# Tuning a nanobody against a GIY-YIG nuclease family protein

The target was a GIY-YIG nuclease family protein from Flavobacteriaceae.

Target sequence: MPYCYILYSPSKNTYYTGFTQTDLTDRISKHNSGFYDKTYSSYCNDWTLYLSIECNDVNQAIKIEKHIKRMKSKVYITNLKKYPEMVDKLLDL

Starting nanobody, numbered sequentially along the chain: QVQLVESGGGLVQVGGSLRLSCVVSGSLLKYYTMGWYRQAPGKRREMVADINSAGVIFYAGSVKGRFTISRDNAKKTSYLQMNNVKPEDTGVYYCRLTQSRSYWGQGTQVTVSS

Predicted complex (target, then binder):
Amino acid sequence: MPYCYILYSPSKNTYYTGFTQTDLTDRISKHNSGFYDKTYSSYCNDWTLYLSIECNDVNQAIKIEKHIKRMKSKVYITNLKKYPEMVDKLLDL
Amino acid sequence: QVQLVESGGGLVQVGGSLRLSCVVSGSLLKYYTMGWYRQAPGKRREMVADINSAGVIFYAGSVKGRFTISRDNAKKTSYLQMNNVKPEDTGVYYCRLTQSRSYWGQGTQVTVSS
């Protein structure tokens, strides 16, 4: 099941957007263990799931992930969680 | 089959308190998020609060400091304690469970009267 996901770090008050075709829980563990050592996600070790978007295929997950990253907006990210309708519209892209 | 049943809605006076409950039945994965959303007439459904399996809580700004979400994993139950309610809190409150996919309850009406 492909996902586009957003993680939140309470200690750094920051967000990380990614995608995965595999187990989301395992992916979060790897971010927190420093497995992806040279990425922005290695800056924090307390990532927790903020939002997951179940996608129909990997291409949709990548497209949505790029869209969210392009916005560069905490307000946009918090609105995605606040309004499920916004997520539904992204899935229609 | 996962089902969610909300309870505790009703009429409450401005400044009053109300406690909502959501009981989940069916198969649960190890990691899941429990949440509360609401919809007022003529408005879109919006998040009120959720609590993920790590115990991290997120609140909508409009309810922060007034509402408290909690979960009892043994009872498969989520609670929303609503304090100091305001007229803008009126709406249908929906329980949401997110694991491999999202599930929604049928909703419970909360009406705040002056």

All structures and binding outcomes here came from computational prediction, and none was measured in an experiment.

## CDR2 and its neighboring loops

The predicted effect of D50W with N52F, both in CDR2, was strongly negative. In the starting design, which served as the first template, Asp50 formed a salt bridge with the target's Lys81, and Asn52 hydrogen-bonded to the target's Thr48 and Leu49 backbone. Neither aromatic side chain could supply the negative charge, and the variant could not be placed reliably on the target.

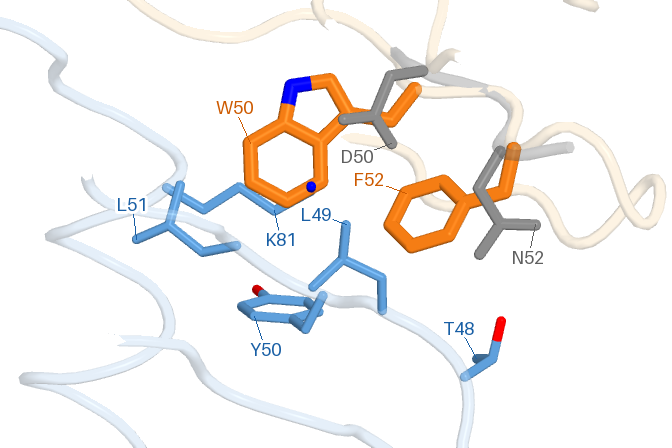
D50W and N52F overlaid on the template's pose near target Thr48, Leu49 and Lys81, with old side chains gray, new ones orange and target residues blue. Here and below, any dashes link polar atoms that lie close in one sampled model; some don't hold up in repeat predictions, and the text doesn't count them.

With S100P in CDR3, predicted affinity improved, and this variant became the template. The backbone of Ser100 had hydrogen-bonded to the target's Tyr3, whereas Pro100 packed against that ring and made a backbone hydrogen bond to the target's Ser52. Elsewhere, the binder's Tyr37 gained a hydrogen bond to the backbone of target Lys81, while its Phe58 lost contact with that lysine. Proline may have helped by stiffening the loop.

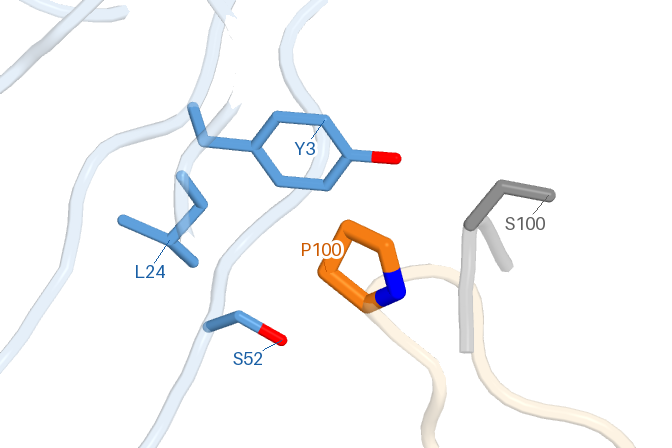
S100P beside target Tyr3, Leu24 and Ser52.

Combining Y31T in CDR1 with D50W was expected to leave the binder far less able to bind. The template's Tyr31 had rested on target Thr25, and its Asp50 had paired with target Lys81. No dependable pose emerged, and the blame could not be divided between the changes.

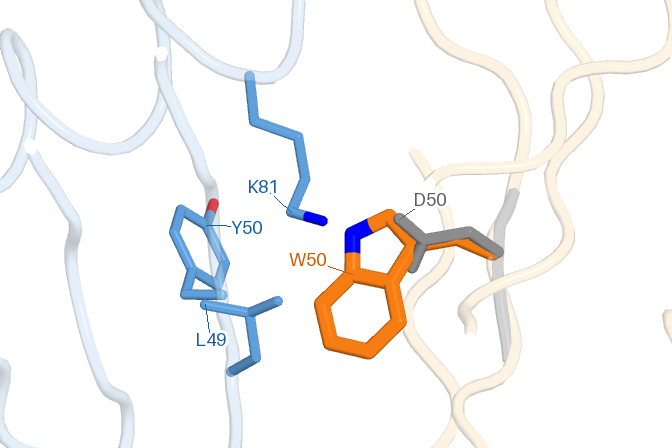
D50W overlaid on the template's pose near target Leu49, Tyr50 and Lys81.

D50T with A54V had a strongly negative effect on modelled binding. The binder's Ala54 had only grazed target Thr48, so losing the salt bridge to uncharged threonine seemed the likelier cause, although no trustworthy pose was available to inspect.

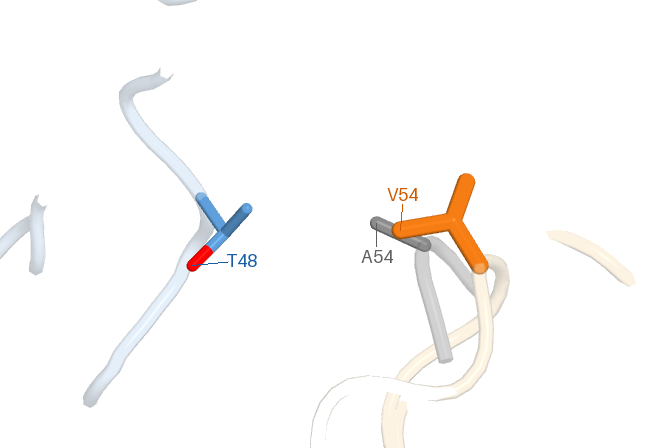
A54V overlaid on the template's pose near target Thr48.

Predicted affinity was roughly retained with N52Y and F58A, and the template stayed unchanged. Tyr52 traded the asparagine's hydrogen bond for packing along target Thr48, Leu49 and Tyr50, while Ala58 gave up the phenylalanine's hold on target Tyr8 and Tyr50. CDR1 also gained contacts, including hydrogen bonds from Tyr31 to target Asn32 and from Thr33 to the backbone of target Leu49. Gains and losses may have cancelled.

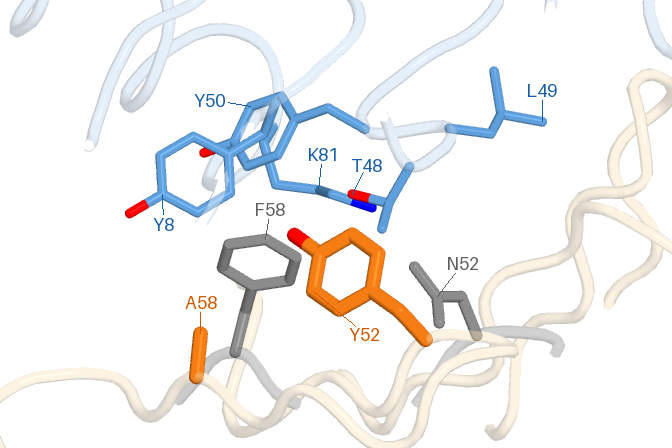
N52Y and F58A near target Tyr8, Thr48, Leu49 and Tyr50.

D50P was predicted to leave the binder much less able to bind, and it yielded no credible pose. Proline offered no charge to the target's Lys81 and may also have distorted the binder's backbone.

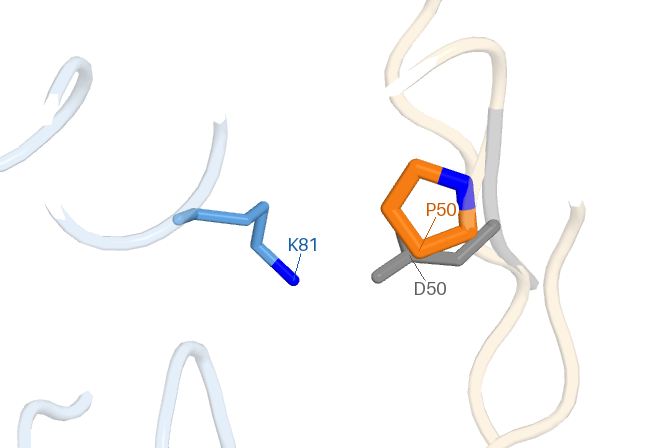
D50P overlaid on the template's pose near target Lys81.

The computed effect of N52W was strongly negative. Trp52 replaced the hydrogen bond to target Thr48 with packing on Tyr8, Thr48 and Tyr50, contacts that did not in themselves explain the drop. Tyrosine had been tolerated here when Phe58 was trimmed, so the larger indole may have been too bulky with that phenylalanine still present.

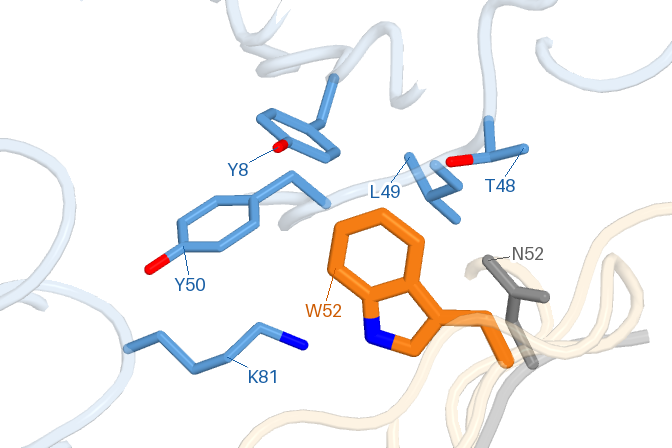
N52W beside target Tyr8, Thr48 and Tyr50.

## CDR3 and the target's strands

With R101K, predicted affinity stayed about level, and the template kept its arginine. Arg101 had formed a salt bridge with the target's Glu54, whereas Lys101 only brushed Glu54 and Tyr3. Retaining a positive charge nearby may have been enough.

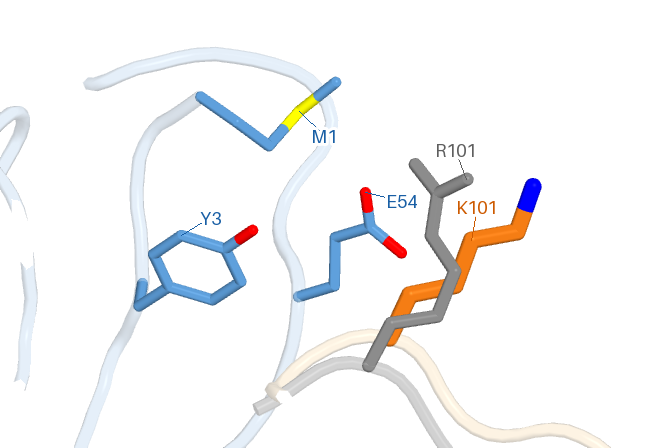
R101K near target Tyr3 and Glu54.

The variant carrying T98D and R101K was expected to bind less well. The binder's Thr98 had lightly touched target Ser52, and Asp98 lightly touched both Ser52 and Leu49, while Lys101 again lacked the salt bridge. Small gains at the binder's Thr33 and Asn52 did not compensate. Since R101K alone had been neutral, suspicion fell on the aspartate, whose charge may have been costly to shield from water.

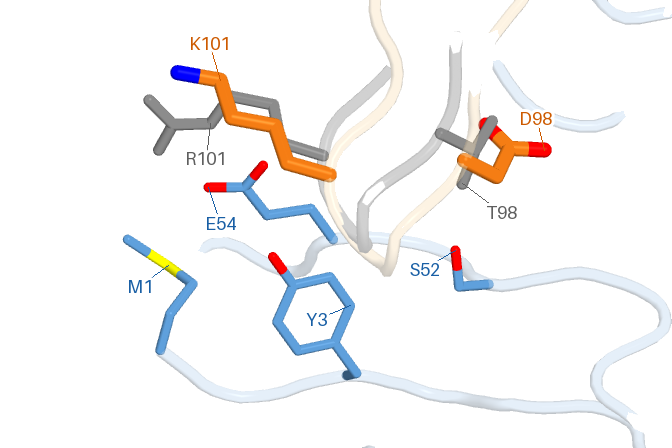
T98D and R101K near target Tyr3, Ser52 and Glu54.

## The CDR2 position facing the target's Lys81

D50A had a strongly negative effect on predicted binding, with no reliable pose. Alanine removed the carboxylate that had paired with the target's lysine while adding no bulk, which suggested that crowding was not the main problem at this position.

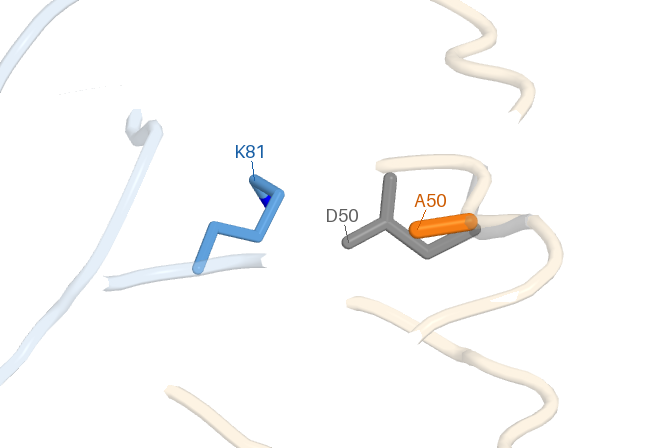
D50A overlaid on the template's pose near target Lys81.

With D50W alone, modelled affinity fell sharply. The salt bridge was gone, and the binder again found no convincing placement. This change was therefore enough to account for the poor showing of both earlier pairs that contained it, leaving the effects of N52F and Y31T unknown.

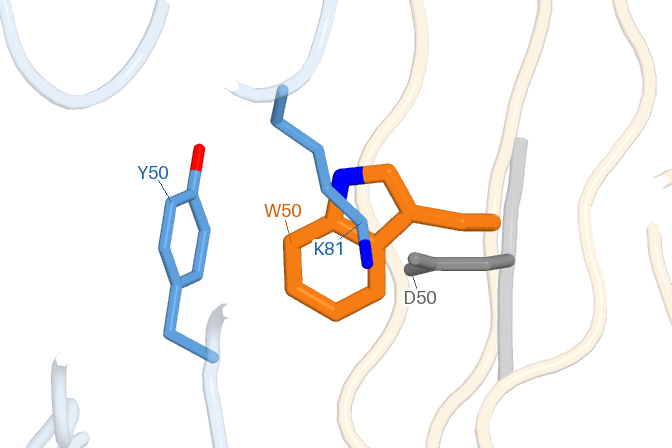
D50W beside target Tyr50 and Lys81.

D50Q was predicted to leave the binder far less able to bind, also without a settled pose. Glutamine could in principle accept a hydrogen bond from the target's Lys81, but it was longer than aspartate and neutral. Polarity alone apparently could not replace the ion pair.

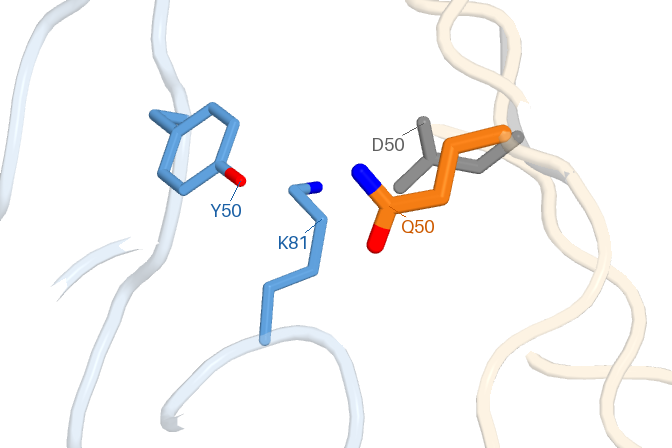
D50Q overlaid on the template's pose near target Tyr50 and Lys81.

## The loops along the target's strands and adjacent helix

The predicted effect of T98I was positive, and it joined S100P in the template. Where Thr98 had grazed only target Ser52, Ile98 lay lightly along the strand from Leu49 to Ser52. The binder's Tyr31 also gained a hydrogen bond to target Asn32, and its Asn52 packed on target Thr48. Together with the aspartate result, this suggested that a nonpolar side chain suited position 98, even though its contacts were faint.

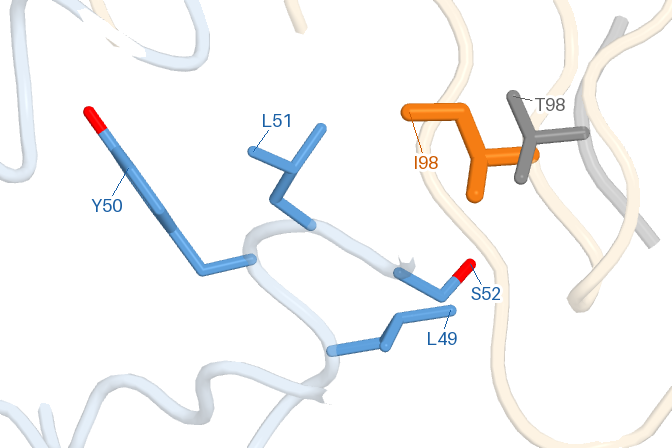
T98I alongside target Leu49, Tyr50, Leu51 and Ser52.

Computed affinity dropped steeply with Y31G and V56Y. The template's Tyr31 had lain against target Thr25, Ile28 and Ser29 and hydrogen-bonded to Asn32, and glycine kept none of this. Tyr56 met the same target residues as the valine, Tyr8 and Pro10, while the binder's Asn52 stopped packing on target Thr48. The lost CDR1 ring was the more evident cause, though it was not tested alone.

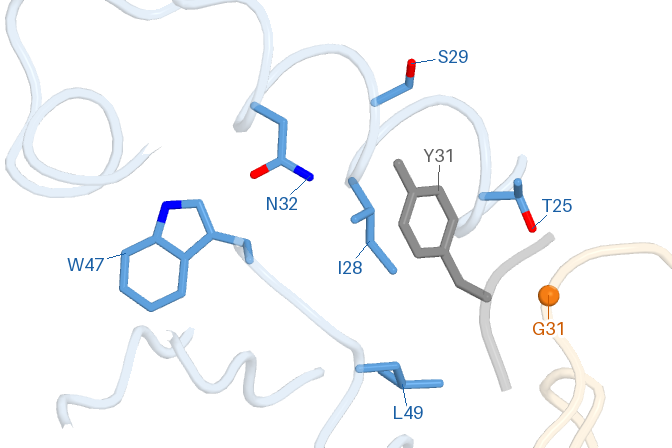
Y31G near target Thr25, Ile28, Ser29 and Asn32.

T33S with P100S was expected to leave the binder about as able to bind, and neither change was kept. Ser33 hydrogen-bonded to target Lys81 instead of the Leu49 backbone, and the binder's Met47 stopped packing on that lysine. Ser100 lost the proline's contact with target Leu24 but kept the packing on Tyr3 and the backbone hydrogen bond to Ser52. Proline was thus not essential to that arrangement in this setting, although T33S may have masked a cost.

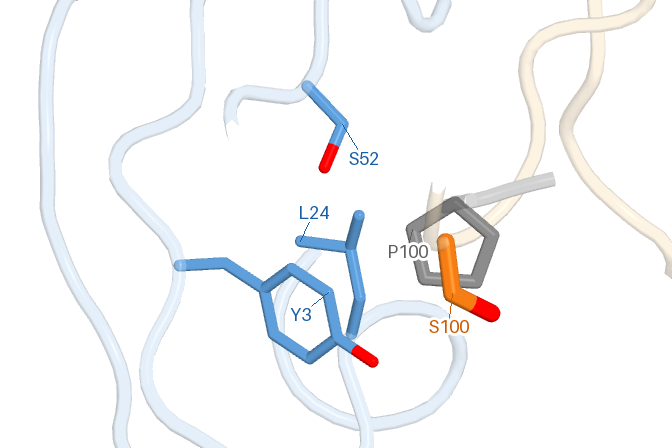
P100S beside target Tyr3, Leu24 and Ser52.

The effect of Y31W on modelled binding was strongly negative. Trp31 still packed on target Thr25 and Ile28 but lost the contact with Ser29 and the hydrogen bond to Asn32. The binder's Arg44, Asn52 and Val56 also lost packing contacts. This site seemed to need the shape and hydroxyl of tyrosine more than extra aromatic surface.

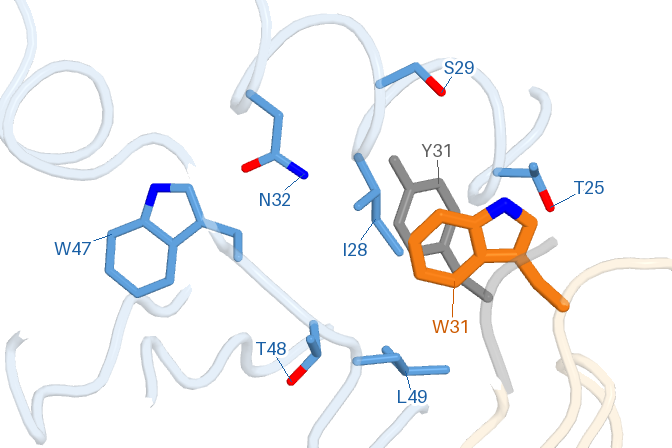
Y31W beside target Thr25, Ile28, Ser29 and Asn32.

Predicted affinity was greatly diminished by F58L with R101H. Leu58 kept the phenylalanine's contact with target Tyr50 but no longer reached Tyr8, and the largely uncharged His101 made a hydrogen bond to target Glu54 in place of the salt bridge. Either change, or both, could have been responsible. F58A had been tolerated alongside Tyr52, whose ring may have offered compensation that was missing here.

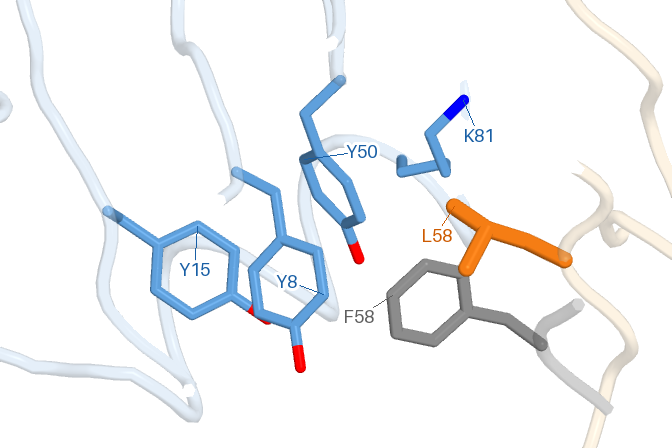
F58L near target Tyr8 and Tyr50.

L29S with N52L was predicted to leave the binder better able to bind, and both changes entered the template. The binder's residue 29 only skimmed target Thr25, whether leucine or serine. Leu52 gave up the hydrogen bond to target Thr48 and packed against Tyr8, Thr48 and Tyr50. The binder's Tyr31 gained packing on target Thr48 and its Thr33 on target Leu49 and Tyr50, while its Met47 lost contact with target Lys81. Leucine plausibly covered the same patch as tryptophan without the bulk, but its contribution was not separated from that of L29S.

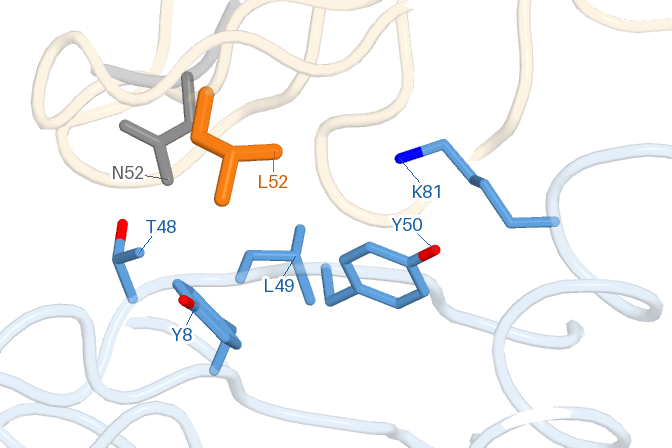
N52L beside target Tyr8, Thr48 and Tyr50.

Y32T with D50G had a strongly negative predicted effect and was not kept. The binder's Tyr32 had made only glancing contact with target Leu49, while glycine removed the salt bridge to target Lys81. As with every other replacement of Asp50, no reliable pose was found, which pointed to the missing carboxylate.

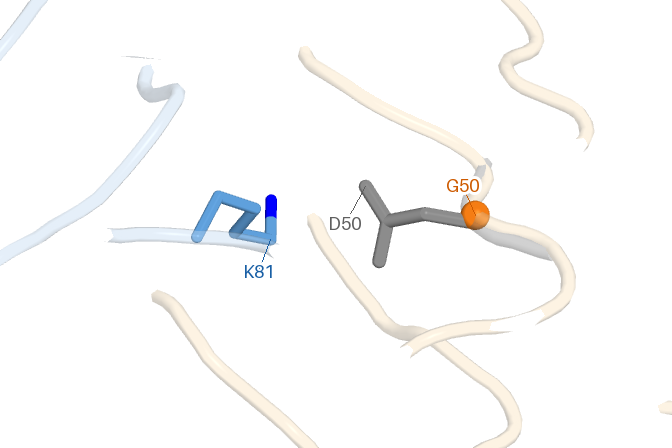
D50G overlaid on the template's pose near target Lys81.

## The interface as a whole

The best design carried L29S, N52L, T98I and S100P. It was predicted to bind far better than the starting nanobody, and its interface was modelled with confidence.

Final sequence: QVQLVESGGGLVQVGGSLRLSCVVSGSLSKYYTMGWYRQAPGKRREMVADILSAGVIFYAGSVKGRFTISRDNAKKTSYLQMNNVKPEDTGVYYCRLIQPRSYWGQGTQVTVSS

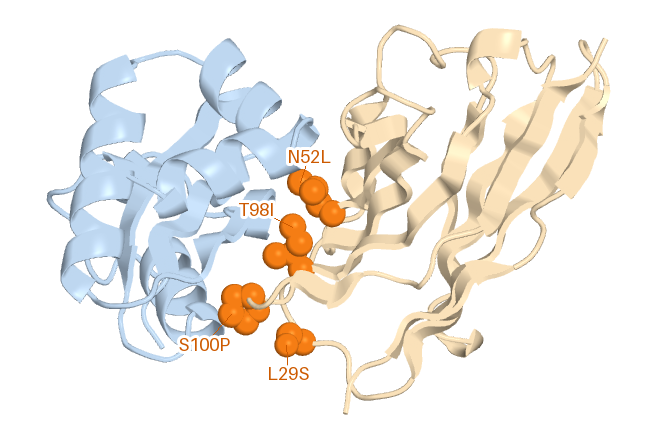
The final complex, with the target pale blue, the binder pale orange and side chains that differ from the start as orange spheres.

Above all, the predictions favored aspartate at binder position 50, paired with the target's Lys81. Every replacement tried was uncharged, and each variant carrying one lost its pose. They also favored Tyr31, which packed on the target's helix at Thr25 and Ile28 and hydrogen-bonded to Asn32.

On the patch formed by target Tyr8, Thr48 and Tyr50, the preferred arrangement was a medium-sized hydrophobic residue, Leu52, alongside aromatic Phe58. In CDR3, the predictions favored nonpolar Ile98 near the target's strand, Pro100 against target Tyr3 and Leu24 (with serine tolerated in one setting), and probably a positive charge at position 101 facing target Glu54. The binder's framework residues Tyr37, Arg44, Glu46, Met47 and Trp104 held the target from Lys81 to Glu85 but were never varied.

The changes to avoid, by these predictions, were any loss of Asp50, tryptophan at position 31 or 52, and probably glycine at 31 or a negative charge at 98.